The starting design was a 72-residue helical minibinder, modelled against an Lsr2-like protein from Actinomycetota.

Target sequence: MVQKTQVILVDDIDGSEADETVTFALDGVSYEIDLTSAHASELRDAFATWIGHARKQGGGRGAGRAPGGGARRGRTDREQLAKIREWARENGYQVSDRGRIPGNVLEAFQAAH

Starting binder: SREKKQLEFIYKVFFKVHEREVKKNPGKKRKIKRNFKRALKSFERIAGRLMRFAKRLSKKYLKKFDKVIANS

The two are predicted to dock like this:
């Protein structure tokens, strides 16, 4: 018998197949959740309603962290994206080493998984 | 109302994230519960006119979380 391992994103709300990972933070605690596109949109809308007046932190507000340390959140995203890019190259897709993953590649990744 | 649905969705999201963390790290379940409670208090503070509704949600989801802890 052959065992086959697959990585499937599962919507953390309902257990269906997820479309994306949403990251956010509250009071210095970082979170990730895997969601369908519908749930991700719902979450972003809810955040806009309840936190829409918040000042957005950008441009090195984590200055007490080295670029490597301050990229902790970015590193997690890049590791996830690198996994998708590696899969895409193994499956014959043209992807860059940086920037956004093409939508057709993301759809193929989701269909295979 | 839409605001109530959105607030409850935020509660559900935070519950699911912390539930997952307990399952991944059962030895840290007390710390994870403290973080969850802190987040719920933050939501109660921003609930405004829905503060009583938010407090009911906090009770509901802490009760659910205690079951997660008991089963971990």
């Amino acid at each position: 018998m052959v065992q086959k391992t697959q990585v499937i994103l599962v919507d953390d709300i309902d257990g269906s197949e997820a479309d994306e990972t949403v990251t956010f933070a509250l009071d210095g605690v970082s979170y990730e959740i895997d969601l369908t596109s519908a749930h991700a949109s719902e979450l972003r809308d809810a955040f806009a309603t309840w936190i829409g007046h918040a000042r957005k932190q950008g441009g090195g507000r984590g200055a007490g962290r080295a670029p490597g340390g301050g990229a902790r959140r970015g590193r997690t995203d890049r590791e996830q994206l690198a996994k998708i890019r590696e899969w895409a190259r193994e499956n014959g897709y043209q992807v860059s080493d940086r920037g956004r993953i093409p939508g057709n590649v993301l759809e193929a990744f989701q269909a295979a998984h | 109302s839409r605001e109530k649905k959105q607030l409850e969705f935020i509660y559900k999201v935070f519950f699911k994230v912390h539930e997952r963390e307990v399952k991944k790290n059962p030895g840290k379940k007390r710390k994870i519960k403290r973080n969850f409670k802190r987040a719920l208090k933050s939501f109660e503070r921003i609930a405004g006119r829905l503060m009583r509704f938010a407090k009911r949600l906090s009770k509901k989801y802490l009760k659910k979380f205690d079951k997660v802890i008991a089963n971990s």

The binder's first helix lay across a target helix and the strands beside it. Binder F9, I10, V13 and F14 covered a largely hydrophobic surface that included target F24, L26, I33, L43, F47 and W50, while binder R20 paired with target D12 at one end. The second helix rested on target L26 and D27. All structures and binding effects here were computed, and it would take experiments to confirm them.

## Step 1: L7E, K12R, F14K, R20Q

All four substitutions fell in the first helix. Binder L7 had touched target W50, K12 had touched target I13, F14 had nestled among target F24, L26, Y31 and F47, and R20 had held target D12 and E32. The result was a large predicted loss, with no reliable placement of the binder. Putting charges at the hydrophobic positions 7 and 14 was a likely cause.

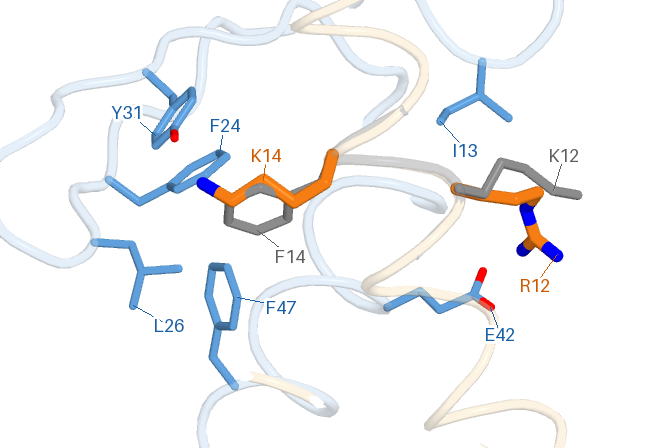
F14K and K12R, laid onto the earlier pose near target I13, F24, L26, Y31 and F47, with old side chains gray, new ones orange and target residues blue. Here and below, any dashes link polar atoms that lie close in one sampled model; the text counts only contacts that most of the models share.

## Step 2: F9K, I10L, K16V

Binder F9 and I10 had gripped the target helix, the first at H39, E42 and L43, the second at A46, F47 and W50. Binder K16 had leaned on target D12. Replacing them brought a large predicted loss and left the docking uncertain. Lysine probably made a poor substitute for the broad ring at position 9, although the altered branching at position 10 may also have mattered.

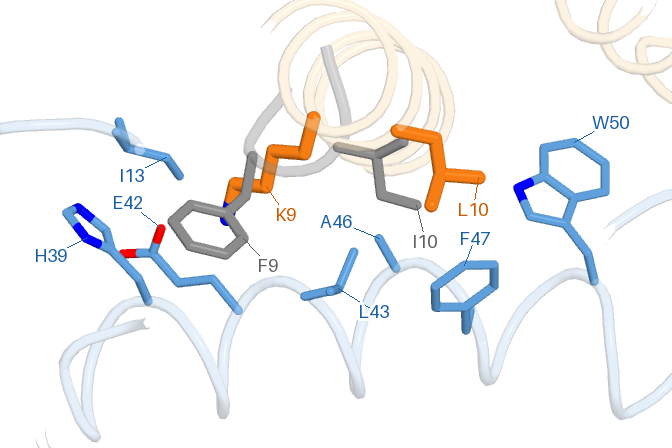
I10L and F9K beside target H39, E42, L43, A46, F47 and W50.

## Step 3: K16R

Here only binder K16, next to target D12, was replaced. Predicted binding was essentially unchanged, and the starting design remained the baseline. The arginine reached target D12 and I13, and binder F9 also met I13. Either long, positive side chain apparently suited this acidic loop.

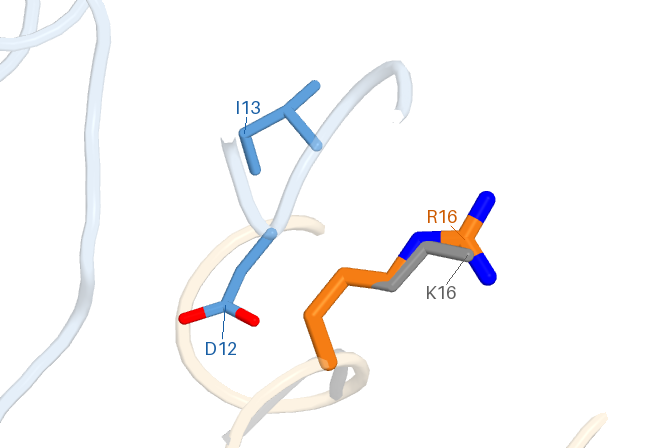
K16R beside target D12 and I13.

## Step 4: F14G, K16G, L50F

Glycines replaced binder F14, in the target's aromatic cluster, and K16, by target D12. In a binder loop, L50, which had touched target W50, became phenylalanine. A predicted loss followed, without a dependable pose. Glycine would leave the cluster uncovered, and two so close together could have loosened the helix.

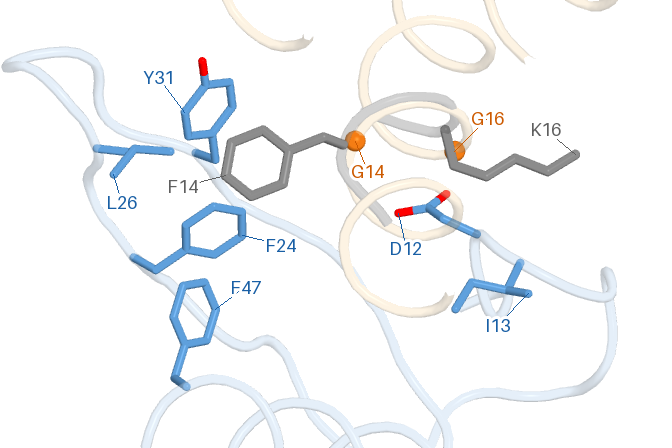
F14G and K16G with target D12, I13, F24, L26, Y31 and F47.

## Step 5: F9S, F14L, R20P

Binder F9 had covered target H39, E42 and L43, F14 had filled the aromatic cluster, and R20 had formed the salt bridge to target D12. The predicted loss was large, and the binder could not be placed with confidence. Serine offers little packing surface and proline disrupts helices, so either could have been responsible. The leucine could not be judged separately.

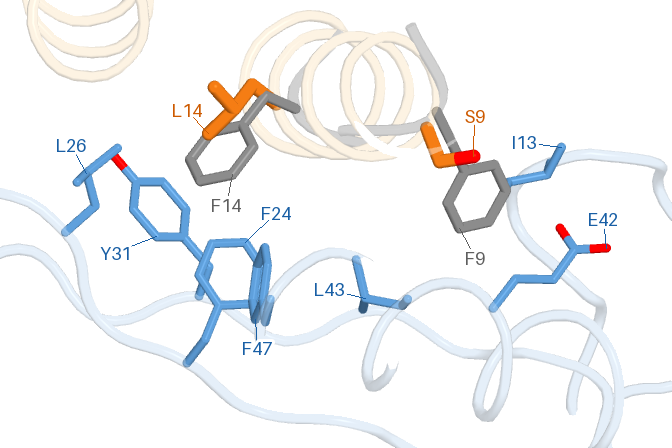
F14L and F9S facing target F24, L26, Y31, E42, L43 and F47.

## Step 6: R2M, E3D, K16E, I46W

Binder R2 had grazed target T49, E3 and I46 had grazed target W50, and K16 had rested on target D12. Together the substitutions gave a predicted loss. Binder M2, F43 and W46 gathered around target W50, with W46 also reaching target L26, but binder L50 lost its hold there and Q6 lost its hydrogen bond to target T49. Binder E16 hardly met target D12, plausibly because like charges repel.

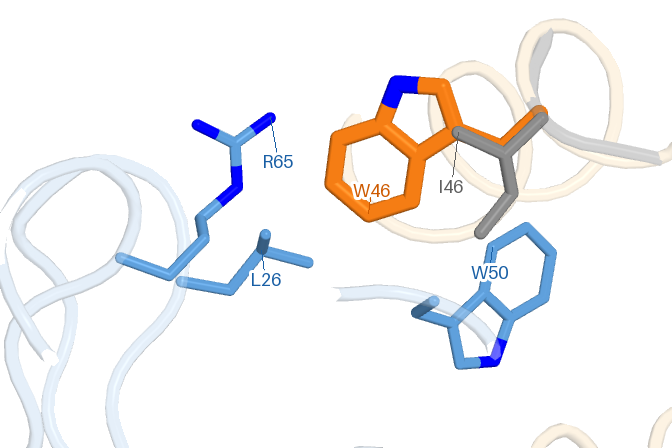
I46W near target L26, W50 and R65, with the old binder laid onto the new pose.

## Step 7: E3F, F9K, L50D

Binder E3 and L50 had flanked target W50, the former only lightly, while F9 had lain over target H39, E42 and L43. This combination produced a large predicted loss and no trustworthy pose. As in step 2, lysine at position 9 was a suspect, and aspartate probably made a poor partner for the tryptophan ring.

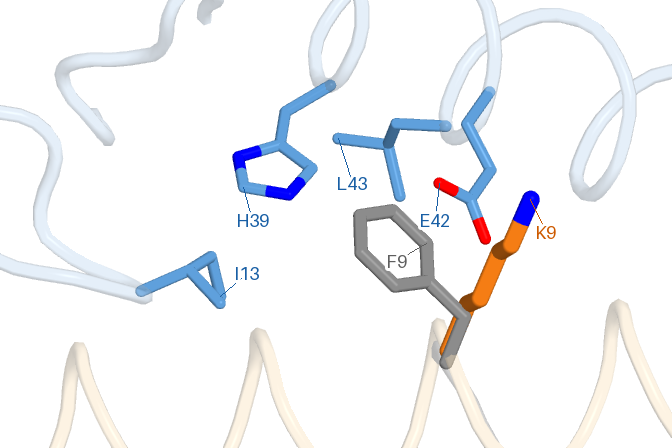
F9K laid onto the earlier pose, near target I13, H39, E42 and L43.

## Step 8: L7F, K12S, K16R, I46L

Binder L7 and, more faintly, I46 had contacted target W50, while K12 and K16 had met target I13 and D12. The variant showed a predicted loss. Binder F7 kept the tryptophan contact and R20 gained a salt bridge to target D34, but S12 scarcely reached target I13 and the bond from binder Q6 to target T49 disappeared. Since K16R alone had been neutral, the cost probably lay among the other three.

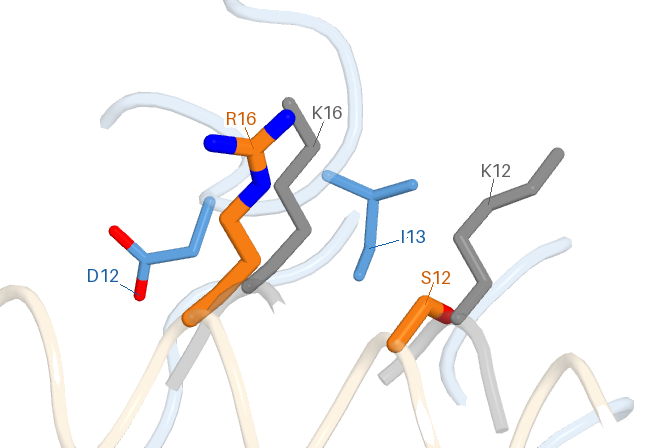
K16R and K12S beside target D12 and I13.

## Step 9: F14S, A39L, S42N

These binder positions surrounded target L26. F14 had pressed against it and its aromatic neighbours, A39 had brushed it, and S42 had touched it while hydrogen-bonding to target D27. The outcome was a predicted loss, with the binding mode unresolved. A small polar residue at position 14 probably left the hydrophobic patch unfilled.

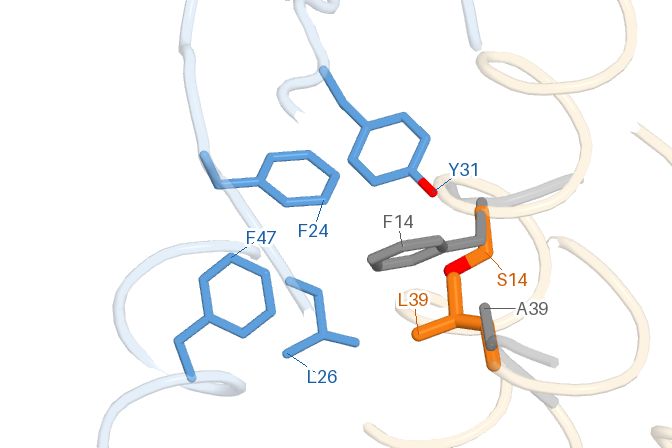
F14S and A39L with target F24, L26, Y31 and F47.

## Step 10: R20K

Binder R20 had made a salt bridge with target D12 and a hydrogen bond to the backbone of target E32. Exchanging it for lysine gave a predicted gain, and this variant became the baseline. K20 gave up the backbone bond but lay against target D12 and formed salt bridges with both D12 and D34. The gain belonged to this one substitution, probably because the compact ammonium group fitted well between the carboxylates.

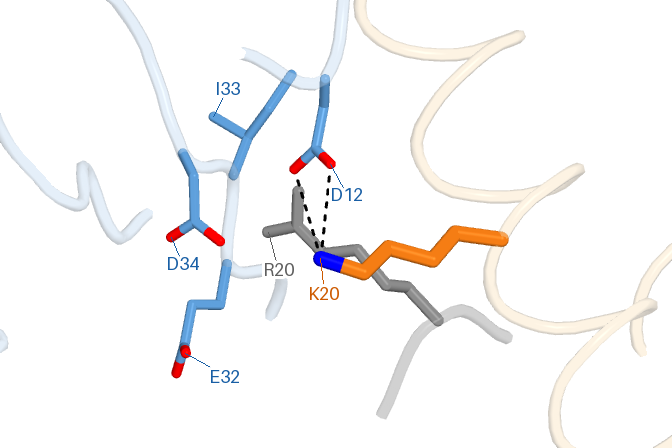
R20K beside target D12, E32, I33 and D34.

## Step 11: V17A, N35E, L50H

Binder V17 had sat on target Y31 and I33, N35 had lacked a steady partner, and L50 had touched target W50. Against the new baseline this was a predicted loss. Binder A17 kept only target Y31, E35 reached target V29, and H50 merely skimmed the tryptophan. The packing looked thinner, but the contacts did not single out a cause.

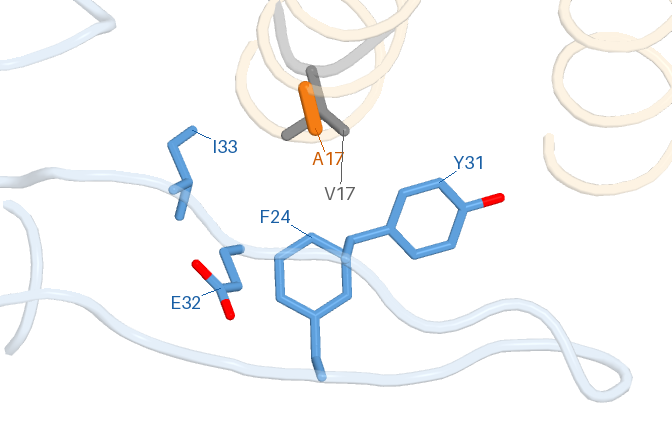
V17A with target F24, Y31, E32 and I33.

## Step 12: K12L, F14L, F43M, L50H

Binder K12 had contacted target I13, F14 the aromatic cluster, F43 target L26, and L50 target W50. The set yielded a predicted gain, and all four were carried forward. Binder L12 and H50 kept their partners, L14 held target F24 and L26, and M43 only brushed L26. Binder E3 gained a backbone hydrogen bond to target W50. Leucine plausibly suited the nonpolar target I13 better than lysine had, though no substitution was isolated. Position 14 evidently did not require a ring.

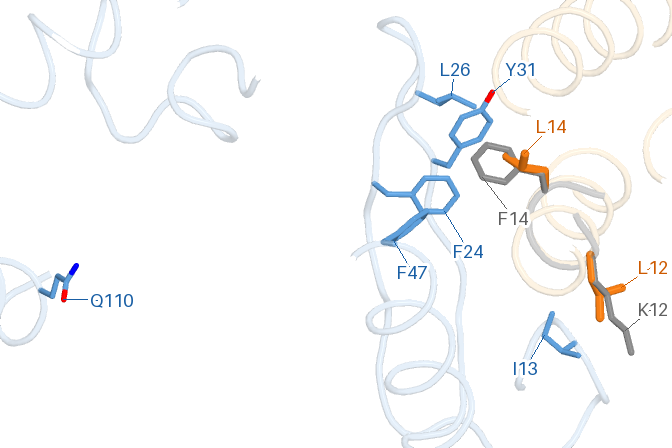
F14L and K12L near target I13, F24, L26, Y31 and F47.

## Step 13: Q6M, L14H, A47V, H50Y

Binder Q6 had rested on target A46 and hydrogen-bonded to target T49, L14 had covered target F24 and L26, and A47 and H50 had bordered target W50. A large predicted loss resulted. Binder M6 lay along target D45, A46 and T49 without the hydrogen bond. Binder V47 met target W50, but Y50 left it and E3 lost its bond there. The missing hydrogen bonds, along with a polar H14 against target F24, L26 and Y31, may explain the cost.

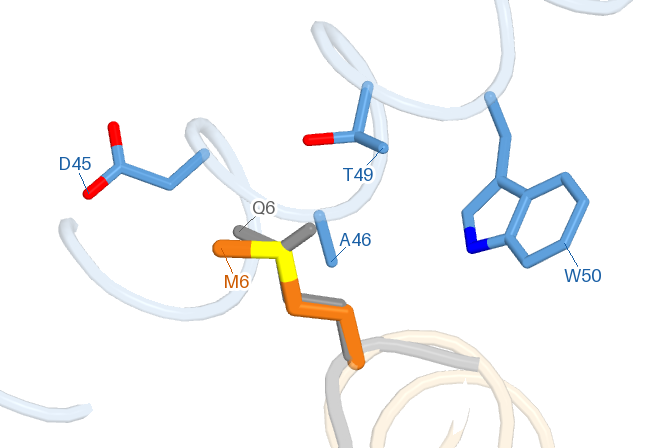
Q6M beside target D45, A46, T49 and W50.

## Step 14: H18S, K37L, A39S

Binder H18 had leaned on target Y31 and hydrogen-bonded to it. In the second helix, A39 had grazed target L26 and Y31, and K37 had made no lasting contact. These substitutions entered the baseline with a predicted gain. Binder S39 took over the packing and hydrogen bond at target Y31, N35 added a backbone bond to it, and N35 and R38 reached target V29. L37 stayed off the interface. Shrinking residue 18 may have let the second helix approach the strand.

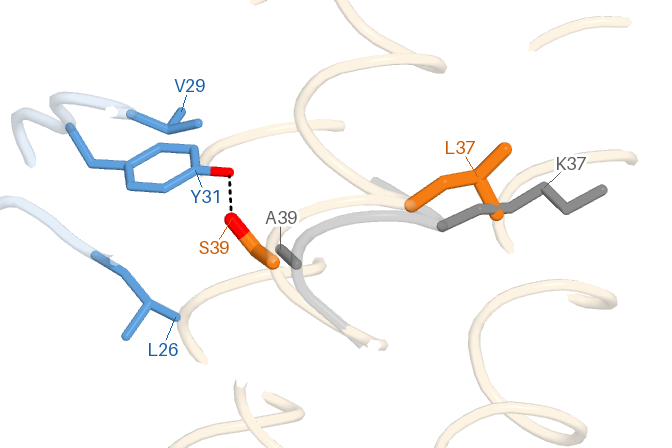
A39S and K37L with target L26, V29 and Y31.

## Step 15: E3W, Q6F, V17W, S39M

Binder E3 had touched target W50, Q6 target A46 and T49, V17 target Y31 and I33, and S39 target Y31. Enlarging all four led to a large predicted loss, and no convincing pose emerged. The added bulk probably crowded the interface, while the hydrogen-bonding groups at positions 6 and 39 were gone.

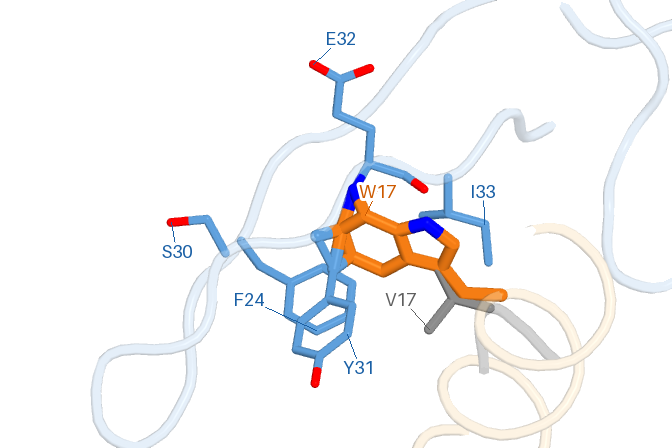
V17W with target F24, S30, Y31, E32 and I33.

## Step 16: V17A, E21Q, K67A

Binder V17 had contacted target Y31 and I33, E21 had just reached target Y31, and K67, in the third helix, had no regular partner. This time there was a predicted gain, and all three were kept. Binder A17 retained target Y31, Q21 brushed target S30 and Y31, and A67 stayed clear. Binder Q6 gained a hydrogen bond to target W50, while N35 lost its backbone bond. The contacts offered no clear explanation, and V17A had also appeared in the loss at step 11, so its context probably mattered.

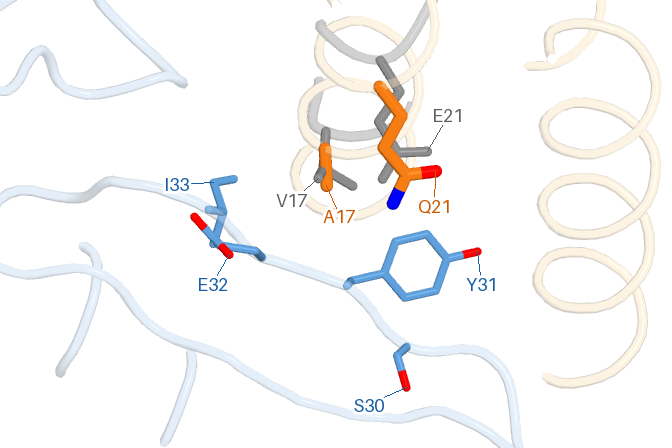
V17A and E21Q along target S30, Y31, E32 and I33.

## Step 17: H50L

Binder H50, which had lain against target W50, was returned to leucine. The prediction hardly moved, so histidine stayed. Leucine made the same contact, suggesting that either side chain served and that L50H had not driven the gain in step 12.

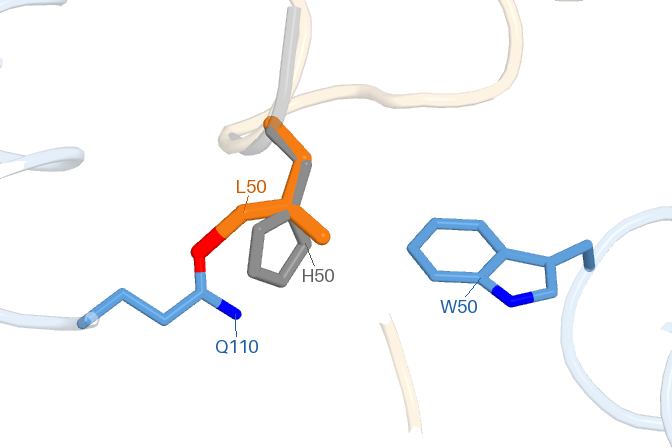
H50L near target W50 and Q110, with the old binder laid onto the new pose.

## Step 18: Q21R, K24R, K41R

Binder Q21 had skimmed target S30 and Y31, whereas K24 and K41 had no stable contacts. There was neither a predicted gain nor a loss, and the baseline stood. Binder R21 hydrogen-bonded to the backbone of target S30, but Q6 lost its bond to target W50, perhaps an even trade. The other arginines remained unengaged.

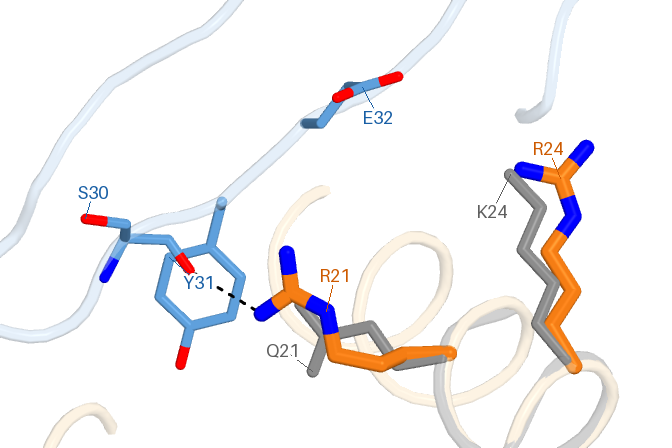
Q21R and K24R near target S30, Y31 and E32, with the old binder laid onto the new pose.

## Step 19: K63R

Binder K63, in the third helix, had made no consistent contact with the target. Predicted binding stayed level with arginine, which was not kept. R63 grazed target Q80, binder K64 hydrogen-bonded to target Q110, and binder A70 touched target D77. These contacts lay outside the main site and apparently added little.

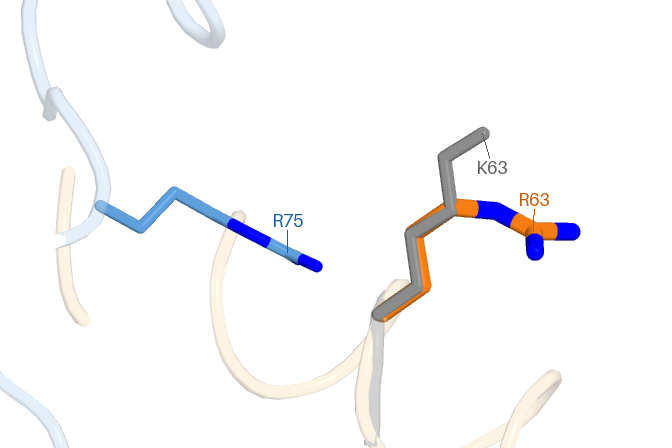
K63R near target R75, with the old binder laid onto the new pose.

## The final design and what the target favored

The best design was the baseline from step 16, a large predicted gain over the start with a confidently modelled interface. It carried K12L, F14L, V17A, H18S, R20K, E21Q, K37L, A39S, F43M, L50H and K67A.

Final binder: SREKKQLEFIYLVLFKASEKQVKKNPGKKRKIKRNFLRSLKSMERIAGRHMRFAKRLSKKYLKKFDAVIANS

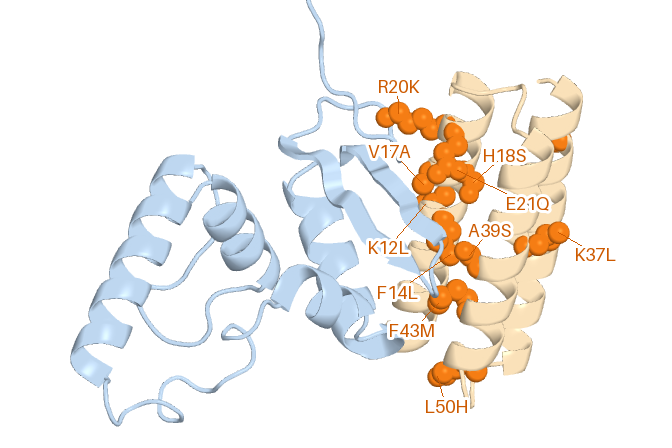
The final complex, with the target pale blue, the binder pale orange and the side chains that differ from the start as orange spheres.

The predictions favored a continuous hydrophobic face on the binder's first helix: L7, F9 and I10 against the target helix, V13 and a leucine or phenylalanine at 14 over the patch around target F24, and L12 beside target I13. Target W50 was surrounded by binder side chains, with histidine or leucine equally acceptable at binder position 50.

Around that core, they favored well-placed polar groups. The clearest was binder K20 between target D12 and D34, with lysine or arginine nearby at 16. Less directly supported were binder Q6 bonding to target T49 and W50, and small residues at binder 17, 18 and 39 around target Y31, with S39 supplying a hydrogen bond. Binder S42 and R45 engaged target D27 in the final model.

The predictions disfavored combinations that put polar or charged residues at binder 9 or 14, glycine or proline in the first helix, or bulky side chains around target Y31. Extra arginines at the periphery brought no predicted benefit.